The target is an antitoxin Xre/MbcA/ParS-like toxin-binding domain-containing protein from Alphaproteobacteria, and the sequence used here may be only one domain of it. The binder is a nanobody of 124 residues. Both chains are numbered sequentially from their first residue, so the nanobody numbers do not follow an antibody scheme.

Target: MTLGRVLRDPPSPCGRQWASPPRSSQQWKRRSEVYELAFDLLGGARPAAHFLGAHDAAFPGTLLSVAMGSAHGQLMVSKLVRRLASQSI

Starting binder: QVQLVESGGGLVQAGGSLRLSCAASGRTSSIRELGWFRQAPGKEREFVAAILVRSGIAYYADSVKGRFTISRDNAKNTVYLQMNSLKPEDTAVYYCAADALSTGSGGSEYDIYWGQGTQVTVSS

Folding the sequences together gives this model.
Amino acid sequence: MTLGRVLRDPPSPCGRQWASPPRSSQQWKRRSEVYELAFDLLGGARPAAHFLGAHDAAFPGTLLSVAMGSAHGQLMVSKLVRRLASQSI
Amino acid sequence: QVQLVESGGGLVQAGGSLRLSCAASGRTSSIRELGWFRQAPGKEREFVAAILVRSGIAYYADSVKGRFTISRDNAKNTVYLQMNSLKPEDTAVYYCAADALSTGSGGSEYDIYWGQGTQVTVSS
């Protein structure tokens, strides 16, 4: 019951039928955003995959999994890749 | 301002195959990822597969890995979902989705655009 519960988007505060995206849709969007950022800043698919597949002691799991899991995780991983990219200037 | 039109759904026996198509139109140059979601009656919409436009990297939900394949054609405006070894639990409405630049009055954010869906029914 507590694990695997169906996640439902809350209704709009004004009562209109605003369907928030499903949770897996949000995770999909976060993946797109962080992967495209790493792809752009690190110069291609291979360095992006290396970065996102890495573990960092500050985070549980891979950087990709952290970024997909929450908006906060996405923010943290995005800051990390920007810092890494700025070191090569 | 991306429009998505799915096709290829239908009734198929367990163990059979179907190929879904999704044609994208509008501001397709802003699409960074195309994918498929599905929703069975009484369940929330769930991720099935997606493909990154720039890299061509594809990824899948665990429940379909090894049975489903997502691909794009050379025109880059059509994505396919090849569904093999179909099971009754694959019965759902399948939605094409695009992660693309929004043209809303407030800015230039990315958002998810949805097709109307195509029904897939797998009978035993």

The modelled site lies in the first half of the target. Helices supply Ser25, Trp28, Lys29, Arg31, Ser32, Glu33, Tyr35, Glu36, Leu37, Phe39, Asp40 and Ala45, and loops add Gly15, Gln17, Trp18, Pro21, Pro22 and Ser24. It mixes aromatic and greasy surface with acidic and basic groups.

None of these binders was ever made or tested: the structures are models, and every effect on binding is a prediction.

### Trial 1: R32Y and Y110S

Two changes were made to the starting binder: Arg32 in CDR1 became tyrosine, and Tyr110 in CDR3 became serine. The model gave no dependable placement of the starting binder, so the old contacts are unknown.

The complex formed by the target and the binder bearing R32Y and Y110S was likely looser than with the running best, which stayed as it was. The new pose was no more dependable, so the contacts offer no reason.

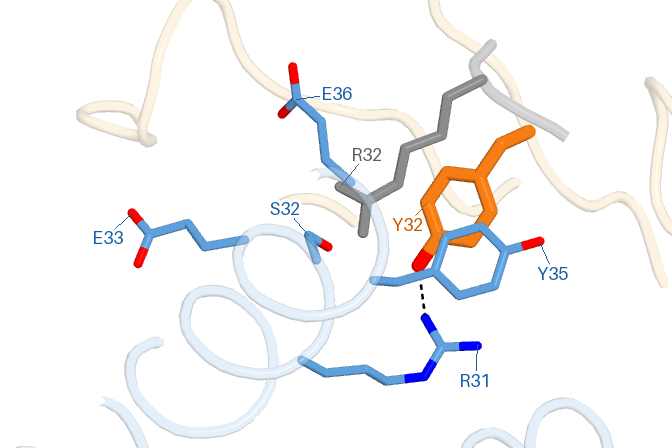
R32Y in close-up, with the old side chain gray, the new one orange, and target residues Arg31, Ser32, Glu33, Tyr35 and Glu36 blue. The close-ups each come from a single predicted structure, whose polar contacts are dashed; the discussion ignores those that don't recur across predictions.

### Trial 2: E33V and I112Y

From the same starting binder, Glu33 in CDR1 became valine and Ile112 in CDR3 became tyrosine. Neither old residue had a trustworthy set of contacts.

Honestly, the E33V and I112Y mutant looked like a predicted step backward, and it was dropped. The first change removed an acid and the second added a bulky aromatic ring, but without a reliable pose neither can be blamed.

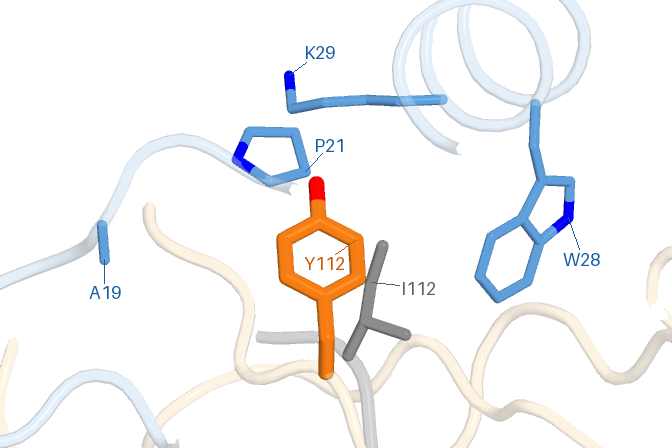
I112Y in close-up, the old binder laid onto the new pose, with target residues Ala19, Pro21, Trp28 and Lys29.

### Trial 3: R32Y

This trial made R32Y alone, still on the starting binder. The contacts of Arg32 remained unresolved.

Binding to the target after R32Y: reduced, tentatively, by the prediction. The running best kept Arg32. This variant isolated the change, so tyrosine at 32 was unfavorable in this background even without Y110S. The model did not show why.

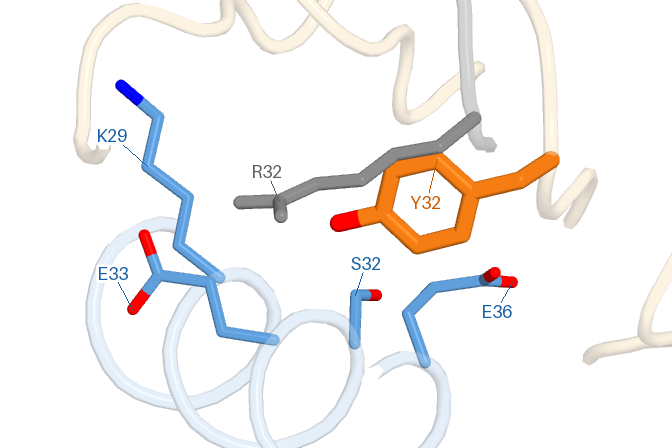
R32Y in close-up, with target residues Lys29, Ser32, Glu33 and Glu36.

### Trial 4: E33D and L101K

Glu33 in CDR1 was shortened to aspartate, and Leu101 in CDR3 became lysine. Both old residues still lacked a dependable placement.

With E33D and L101K, the binder was predicted to bind the target more avidly, and both changes were carried forward. The pose was now reliable. Asp33 hydrogen-bonded to the target's Trp28 and Ser32 and packed against both, while Lys101 had no lasting contact. The shorter acid may have suited these partners, though the pair was not separated.

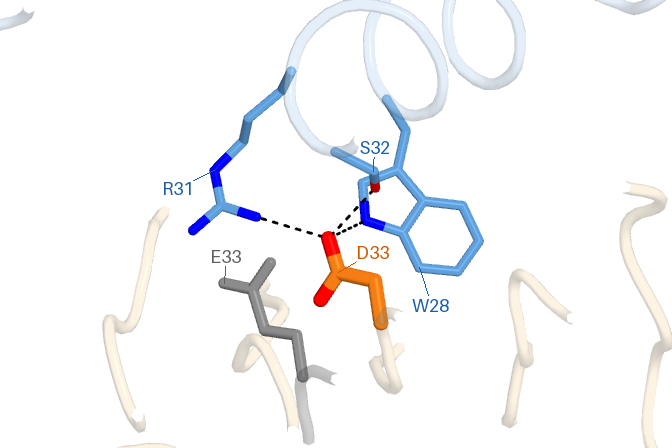
E33D in close-up, with target residues Trp28, Arg31 and Ser32.

### Trial 5: R54N and I112Q

Arg54 in CDR2 became asparagine, and Ile112 in CDR3 became glutamine. In the running best, Arg54 formed salt bridges with the target's Glu36 and Asp40 and lay against Phe39. Ile112 packed against Ser25, Trp28 and Lys29.

The complex with R54N and I112Q was likely looser than with the running best, so neither was kept. The variant had no dependable pose. Asparagine is neutral and cannot replace arginine's salt bridges, which may be part of the reason, but I112Q could also have contributed.

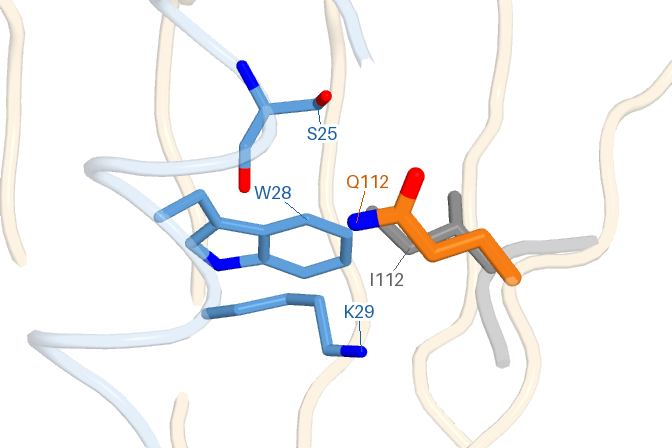
I112Q in close-up, the variant laid onto the earlier design's pose, with target residues Ser25, Trp28 and Lys29.

### Trial 6: D33E and R54E

Asp33 went back to glutamate, and Arg54 became glutamate. Asp33 had been bonded to and packed against Trp28 and Ser32; Arg54 had paired with Glu36 and Asp40 and rested on Phe39.

Honestly, the D33E and R54E mutant looked like a large step backward in the prediction, and it was discarded. Again no reliable pose emerged. A negative charge at 54 would probably be repelled by Glu36 and Asp40, although the share owed to D33E is unknown.

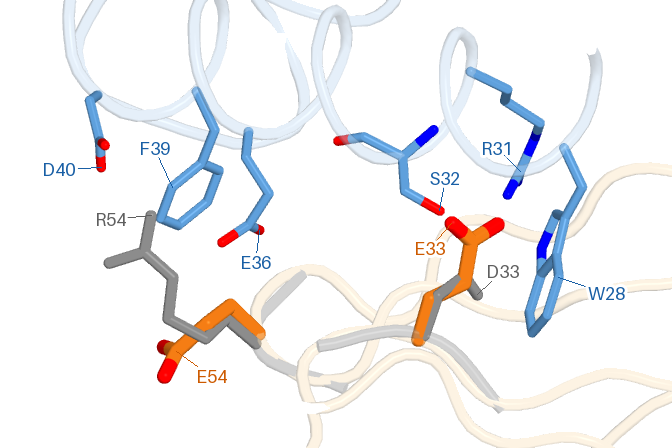
D33E and R54E in close-up, the variant laid onto the earlier design's pose, with target residues Trp28, Arg31, Ser32, Glu36, Phe39 and Asp40.

### Trial 7: D99V

A single change turned Asp99 in CDR3 into valine. Asp99 had packed against the target's Trp28.

Binding to the target after D99V: much improved, tentatively, by the prediction. Valine was carried forward. Val99 packed against both Trp28 and Ser32, and the pose shifted: the binder's Arg32 gained a salt bridge with Glu36, and Phe47 moved from Trp28 to Pro21 and Pro22. An uncharged, greasy side chain probably suits the face of Trp28 better than an acid does.

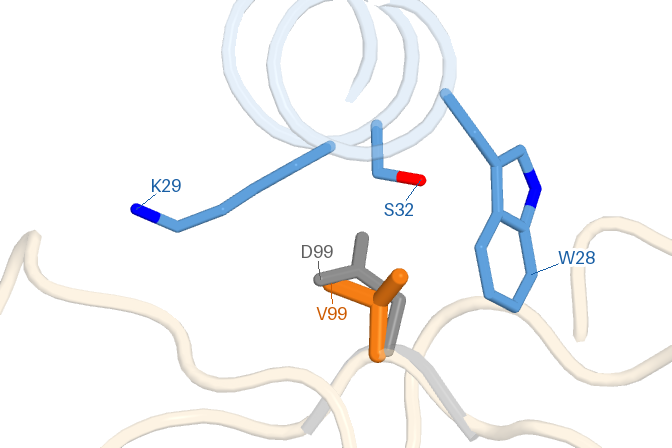
D99V in close-up, the old binder laid onto the new pose, with target residues Trp28, Lys29 and Ser32.

### Trial 8: R32Y and Y110S

The pair from trial 1 was made again, now on the binder with Asp33, Val99 and Lys101. Arg32 had a salt bridge with the target's Glu36 and packed on it; Tyr110 packed against Glu33 and Glu36.

With R32Y and Y110S, the binder was predicted to bind the target more avidly, and both changes joined the running best. Tyr32 still packed on Glu36, without the salt bridge. Ser110 bonded to Glu33 through both its backbone and its side chain. The pose also shifted, bringing Asp33 against Ser32 and Ser55 against Tyr35. The small, polar serine may have helped by bonding to the acid, but the two changes were not separated.

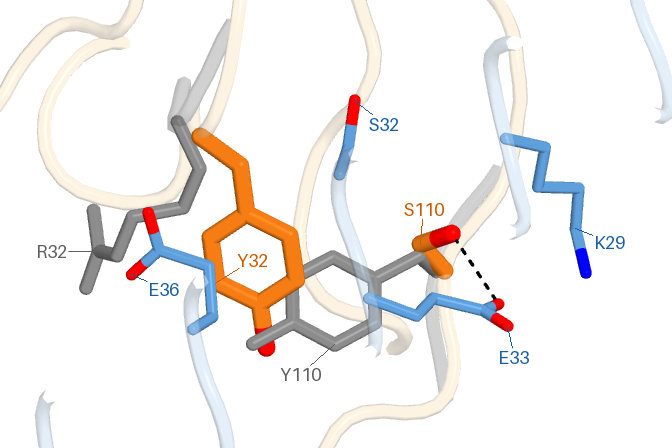
Y110S and R32Y in close-up, with target residues Lys29, Ser32, Glu33 and Glu36.

### Trial 9: Y32K and S110G

Tyr32 became lysine and Ser110 became glycine. Tyr32 had packed on Glu36, and Ser110 had held Glu33 through backbone and side chain.

The complex with Y32K and S110G was likely looser than with the running best, which kept Tyr32 and Ser110. Lys32 packed on Glu36, with no salt bridge seen, and Gly110 kept only the backbone hydrogen bond. Glycine has no side chain to supply the other bond, a possible part of the loss.

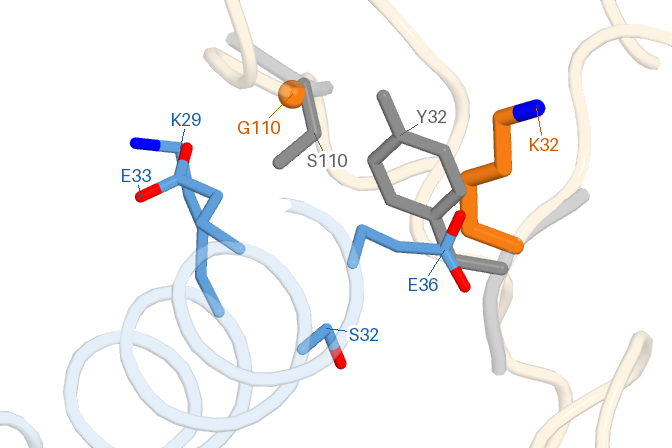
S110G and Y32K in close-up, with target residues Lys29, Ser32, Glu33 and Glu36.

### Trial 10: Y32G and S108D

Tyr32 became glycine, and Ser108 in CDR3 became aspartate. Tyr32 had packed on Glu36, while Ser108 made only slight contact with Glu33 and Leu37.

Honestly, the Y32G and S108D mutant looked like a wash in the prediction, and the running best stood. Gly32 had little contact left. Asp108 formed a salt bridge with the target's Arg82, and the binder's Lys101 formed one with Asp40, but Asp33 lost its bond to Ser32 and Ser110 its side-chain bond to Glu33. These gains and losses may have offset each other.

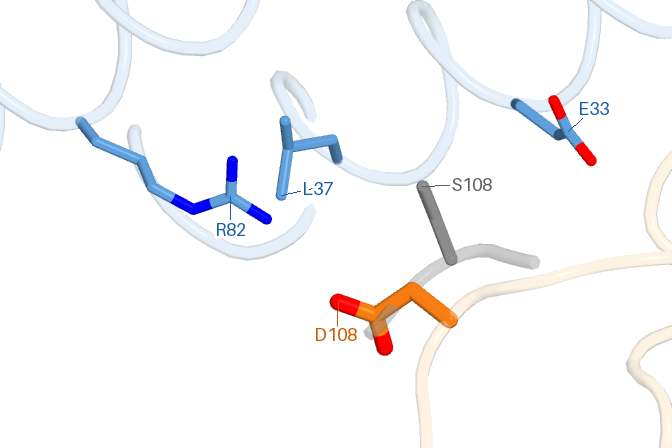
S108D in close-up, with target residues Glu33, Leu37 and Arg82.

### Trial 11: L34F

Leu34 in CDR1 became phenylalanine. The leucine had only grazed the target's Trp28.

Binding to the target after L34F: unchanged, tentatively, by the prediction, so Leu34 stayed. Phe34 also only grazed Trp28, and Val99 picked up packing against Lys29. The added ring probably gained too little contact to matter.

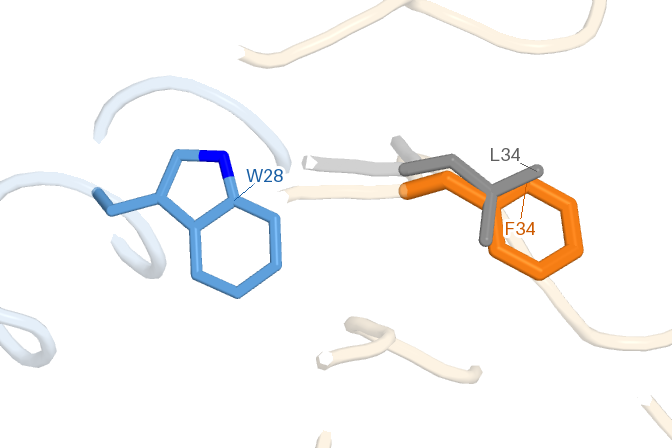
L34F in close-up, with target residue Trp28.

### Trial 12: L52P and R54K

In CDR2, Leu52 became proline and Arg54 became lysine. Leu52 had packed on the target's Tyr35; Arg54 had paired with Glu36 and Asp40 and packed on Phe39.

With L52P and R54K, the binder was predicted to bind the target just as before, and neither was adopted. Pro52 lost its steady contact, and Asp33 no longer packed on Ser32. Lys54 kept both salt bridges and packed on Glu36 and Phe39, as its retained positive charge would allow.

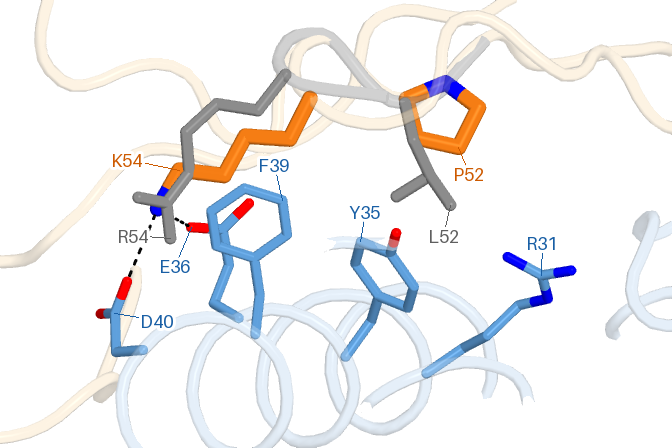
R54K and L52P in close-up, with target residues Arg31, Tyr35, Glu36, Phe39 and Asp40.

### Trial 13: L52F and S55L

Two more CDR2 changes turned Leu52 into phenylalanine and Ser55 into leucine. Both had packed on Tyr35, and Ser55 had also hydrogen-bonded to it.

The complex with L52F and S55L was likely looser than with the running best, and both were dropped. Phe52 packed on Tyr35 and Glu36, and Leu55 on Tyr35 and Ala45. The pose shifted, and Asp33 lost its packing on Ser32. Leucine's side chain cannot hydrogen-bond, so losing the bond to Tyr35 may have outweighed the extra packing.

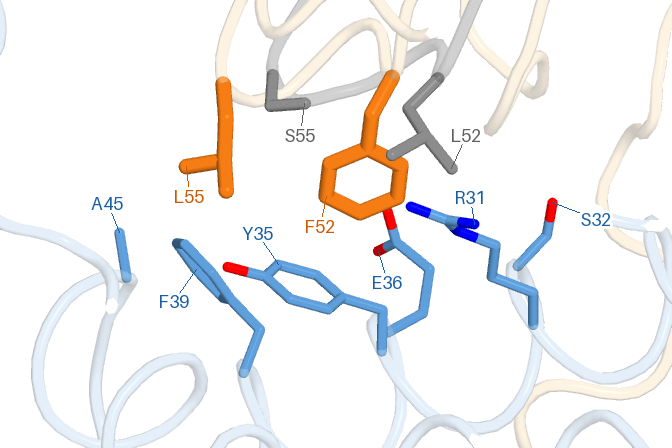
S55L and L52F in close-up, with target residues Arg31, Ser32, Tyr35, Glu36, Phe39 and Ala45.

### Trial 14: A98L

Ala98 in CDR3 became leucine. The alanine had made only marginal contact with Trp28.

Honestly, the A98L mutant looked like a wash in the prediction, and Ala98 stayed. Leu98 touched Trp28 just as lightly. Tyr32 gained packing on Ser32, and Ser108 a hydrogen bond to the backbone of Glu33, without a predicted benefit overall.

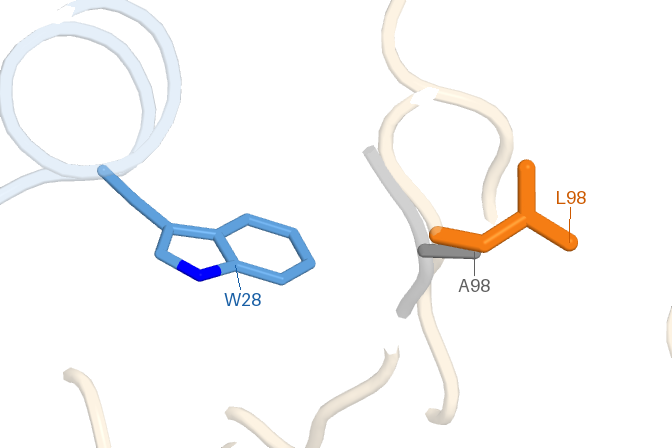
A98L in close-up, with target residue Trp28.

### Trial 15: L52I and A58T

Leu52 became isoleucine and Ala58 became threonine, both in CDR2. Leu52 had packed on Tyr35; Ala58 had no steady contact with the target.

Binding to the target after L52I and A58T: improved, tentatively, by the prediction. Both were carried forward. Ile52 still packed on Tyr35, and Thr58 touched nothing steadily. Elsewhere, Tyr32 gained packing on Ser32 and Tyr59 on Gln17, while Asp33 lost its bond to Trp28 and sat near the like-charged Glu36. These mixed contacts do not clearly explain the gain.

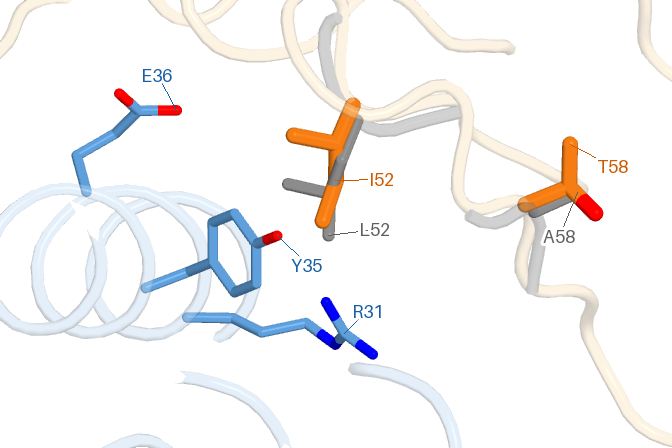
L52I and A58T in close-up, with target residues Arg31, Tyr35 and Glu36.

### Trial 16: A50M and I52T

Ala50 became methionine and Ile52 became threonine. In the running best, Ala50 packed on Trp28 and Ile52 on Tyr35.

With A50M and I52T, the binder was predicted to bind the target far less avidly, and the running best was unchanged. Met50 still packed on Trp28, but Thr52 had no steady contact. Tyr59 lost its packing on Pro22 and both its packing on and bond to Trp28, despite new hydrogen bonds elsewhere. The larger methionine may have crowded the area around Trp28, though I52T was not tested apart from it.

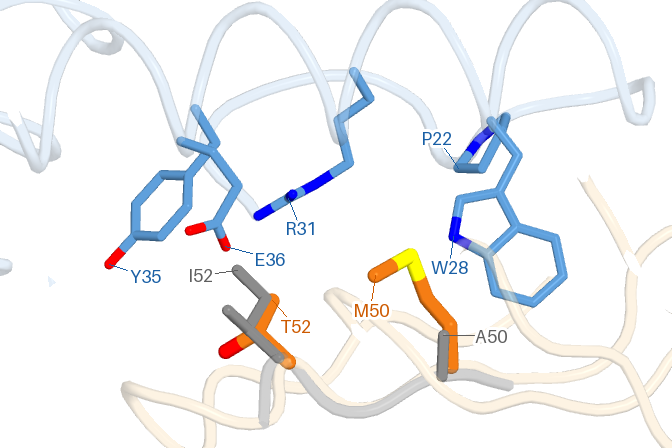
A50M and I52T in close-up, with target residues Pro22, Trp28, Arg31, Tyr35 and Glu36.

### Trial 17: T103P and S108V

In CDR3, Thr103 became proline and Ser108 became valine. Thr103 had no steady contact; Ser108 packed on Glu33 and bonded to its backbone.

The complex with T103P and S108V was likely no different from the running best, which was left alone. Pro103 stayed clear of the target. Val108 packed on Glu33, Glu36 and Leu37, greasy contact that may have made up for the lost hydrogen bond.

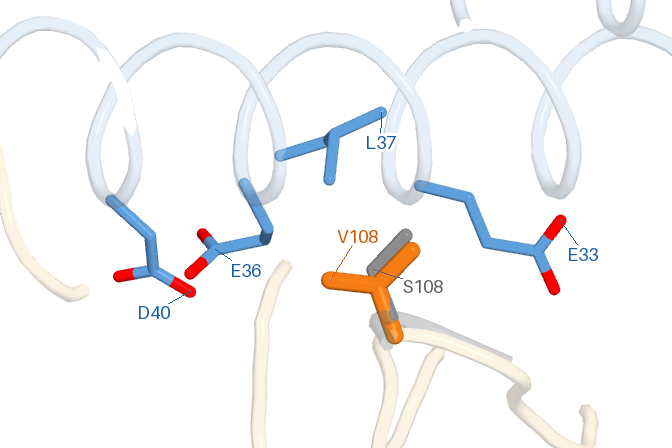
S108V in close-up, with target residues Glu33, Glu36, Leu37 and Asp40.

### The overall best

The best design was the one from trial 15, predicted to be far better than the start. It carried R32Y, E33D, L52I, A58T, D99V, L101K and Y110S.

Final binder: QVQLVESGGGLVQAGGSLRLSCAASGRTSSIYDLGWFRQAPGKEREFVAAIIVRSGITYYADSVKGRFTISRDNAKNTVYLQMNSLKPEDTAVYYCAAVAKSTGSGGSESDIYWGQGTQVTVSS

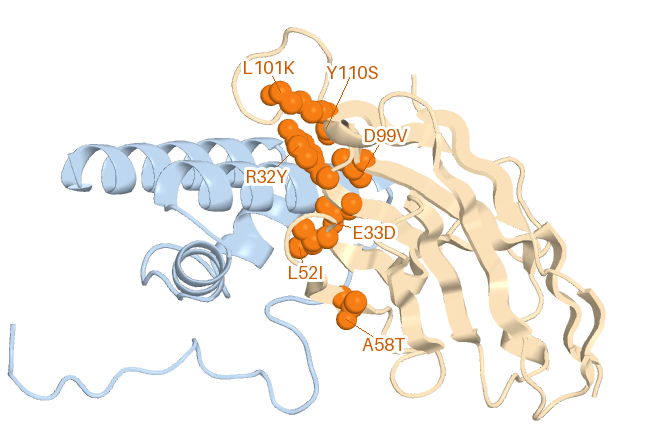
The whole final complex, target pale blue and binder pale orange, with the side chains that differ from the start as orange spheres.

### What this target wants from a binder

The predictions favor a greasy, uncharged residue at 99, facing Trp28. This is the clearest lesson, because D99V was tried alone. Around the same tryptophan, Ala50 and Tyr59 also made contact, and the one trial that enlarged residue 50 fared badly, though alongside I52T.

Position 54 appears to need a positive charge for Glu36 and Asp40. Lysine was tolerated there, while asparagine and glutamate appeared only in weaker pairs. At 33, aspartate looks preferable to glutamate or valine, but every test there included a second change, and its closeness to Glu36 may carry a cost.

Serine at 110 suits Glu33, and serine at 55 suits Tyr35; the replacements tried in their place came in weaker pairs. Tyrosine at 32 depended on context: it was unfavorable alone in the starting binder, yet part of a better pair later. Ile112 is best left greasy and of moderate size, since tyrosine and glutamine both came in losing pairs. Isoleucine at 52 packs on Tyr35, but proline's neutral result warns against calling that contact essential.

Positions 34, 98 and 108 seem forgiving. The main things to avoid are an acid at 54 or 99 and, more tentatively, added bulk at 50.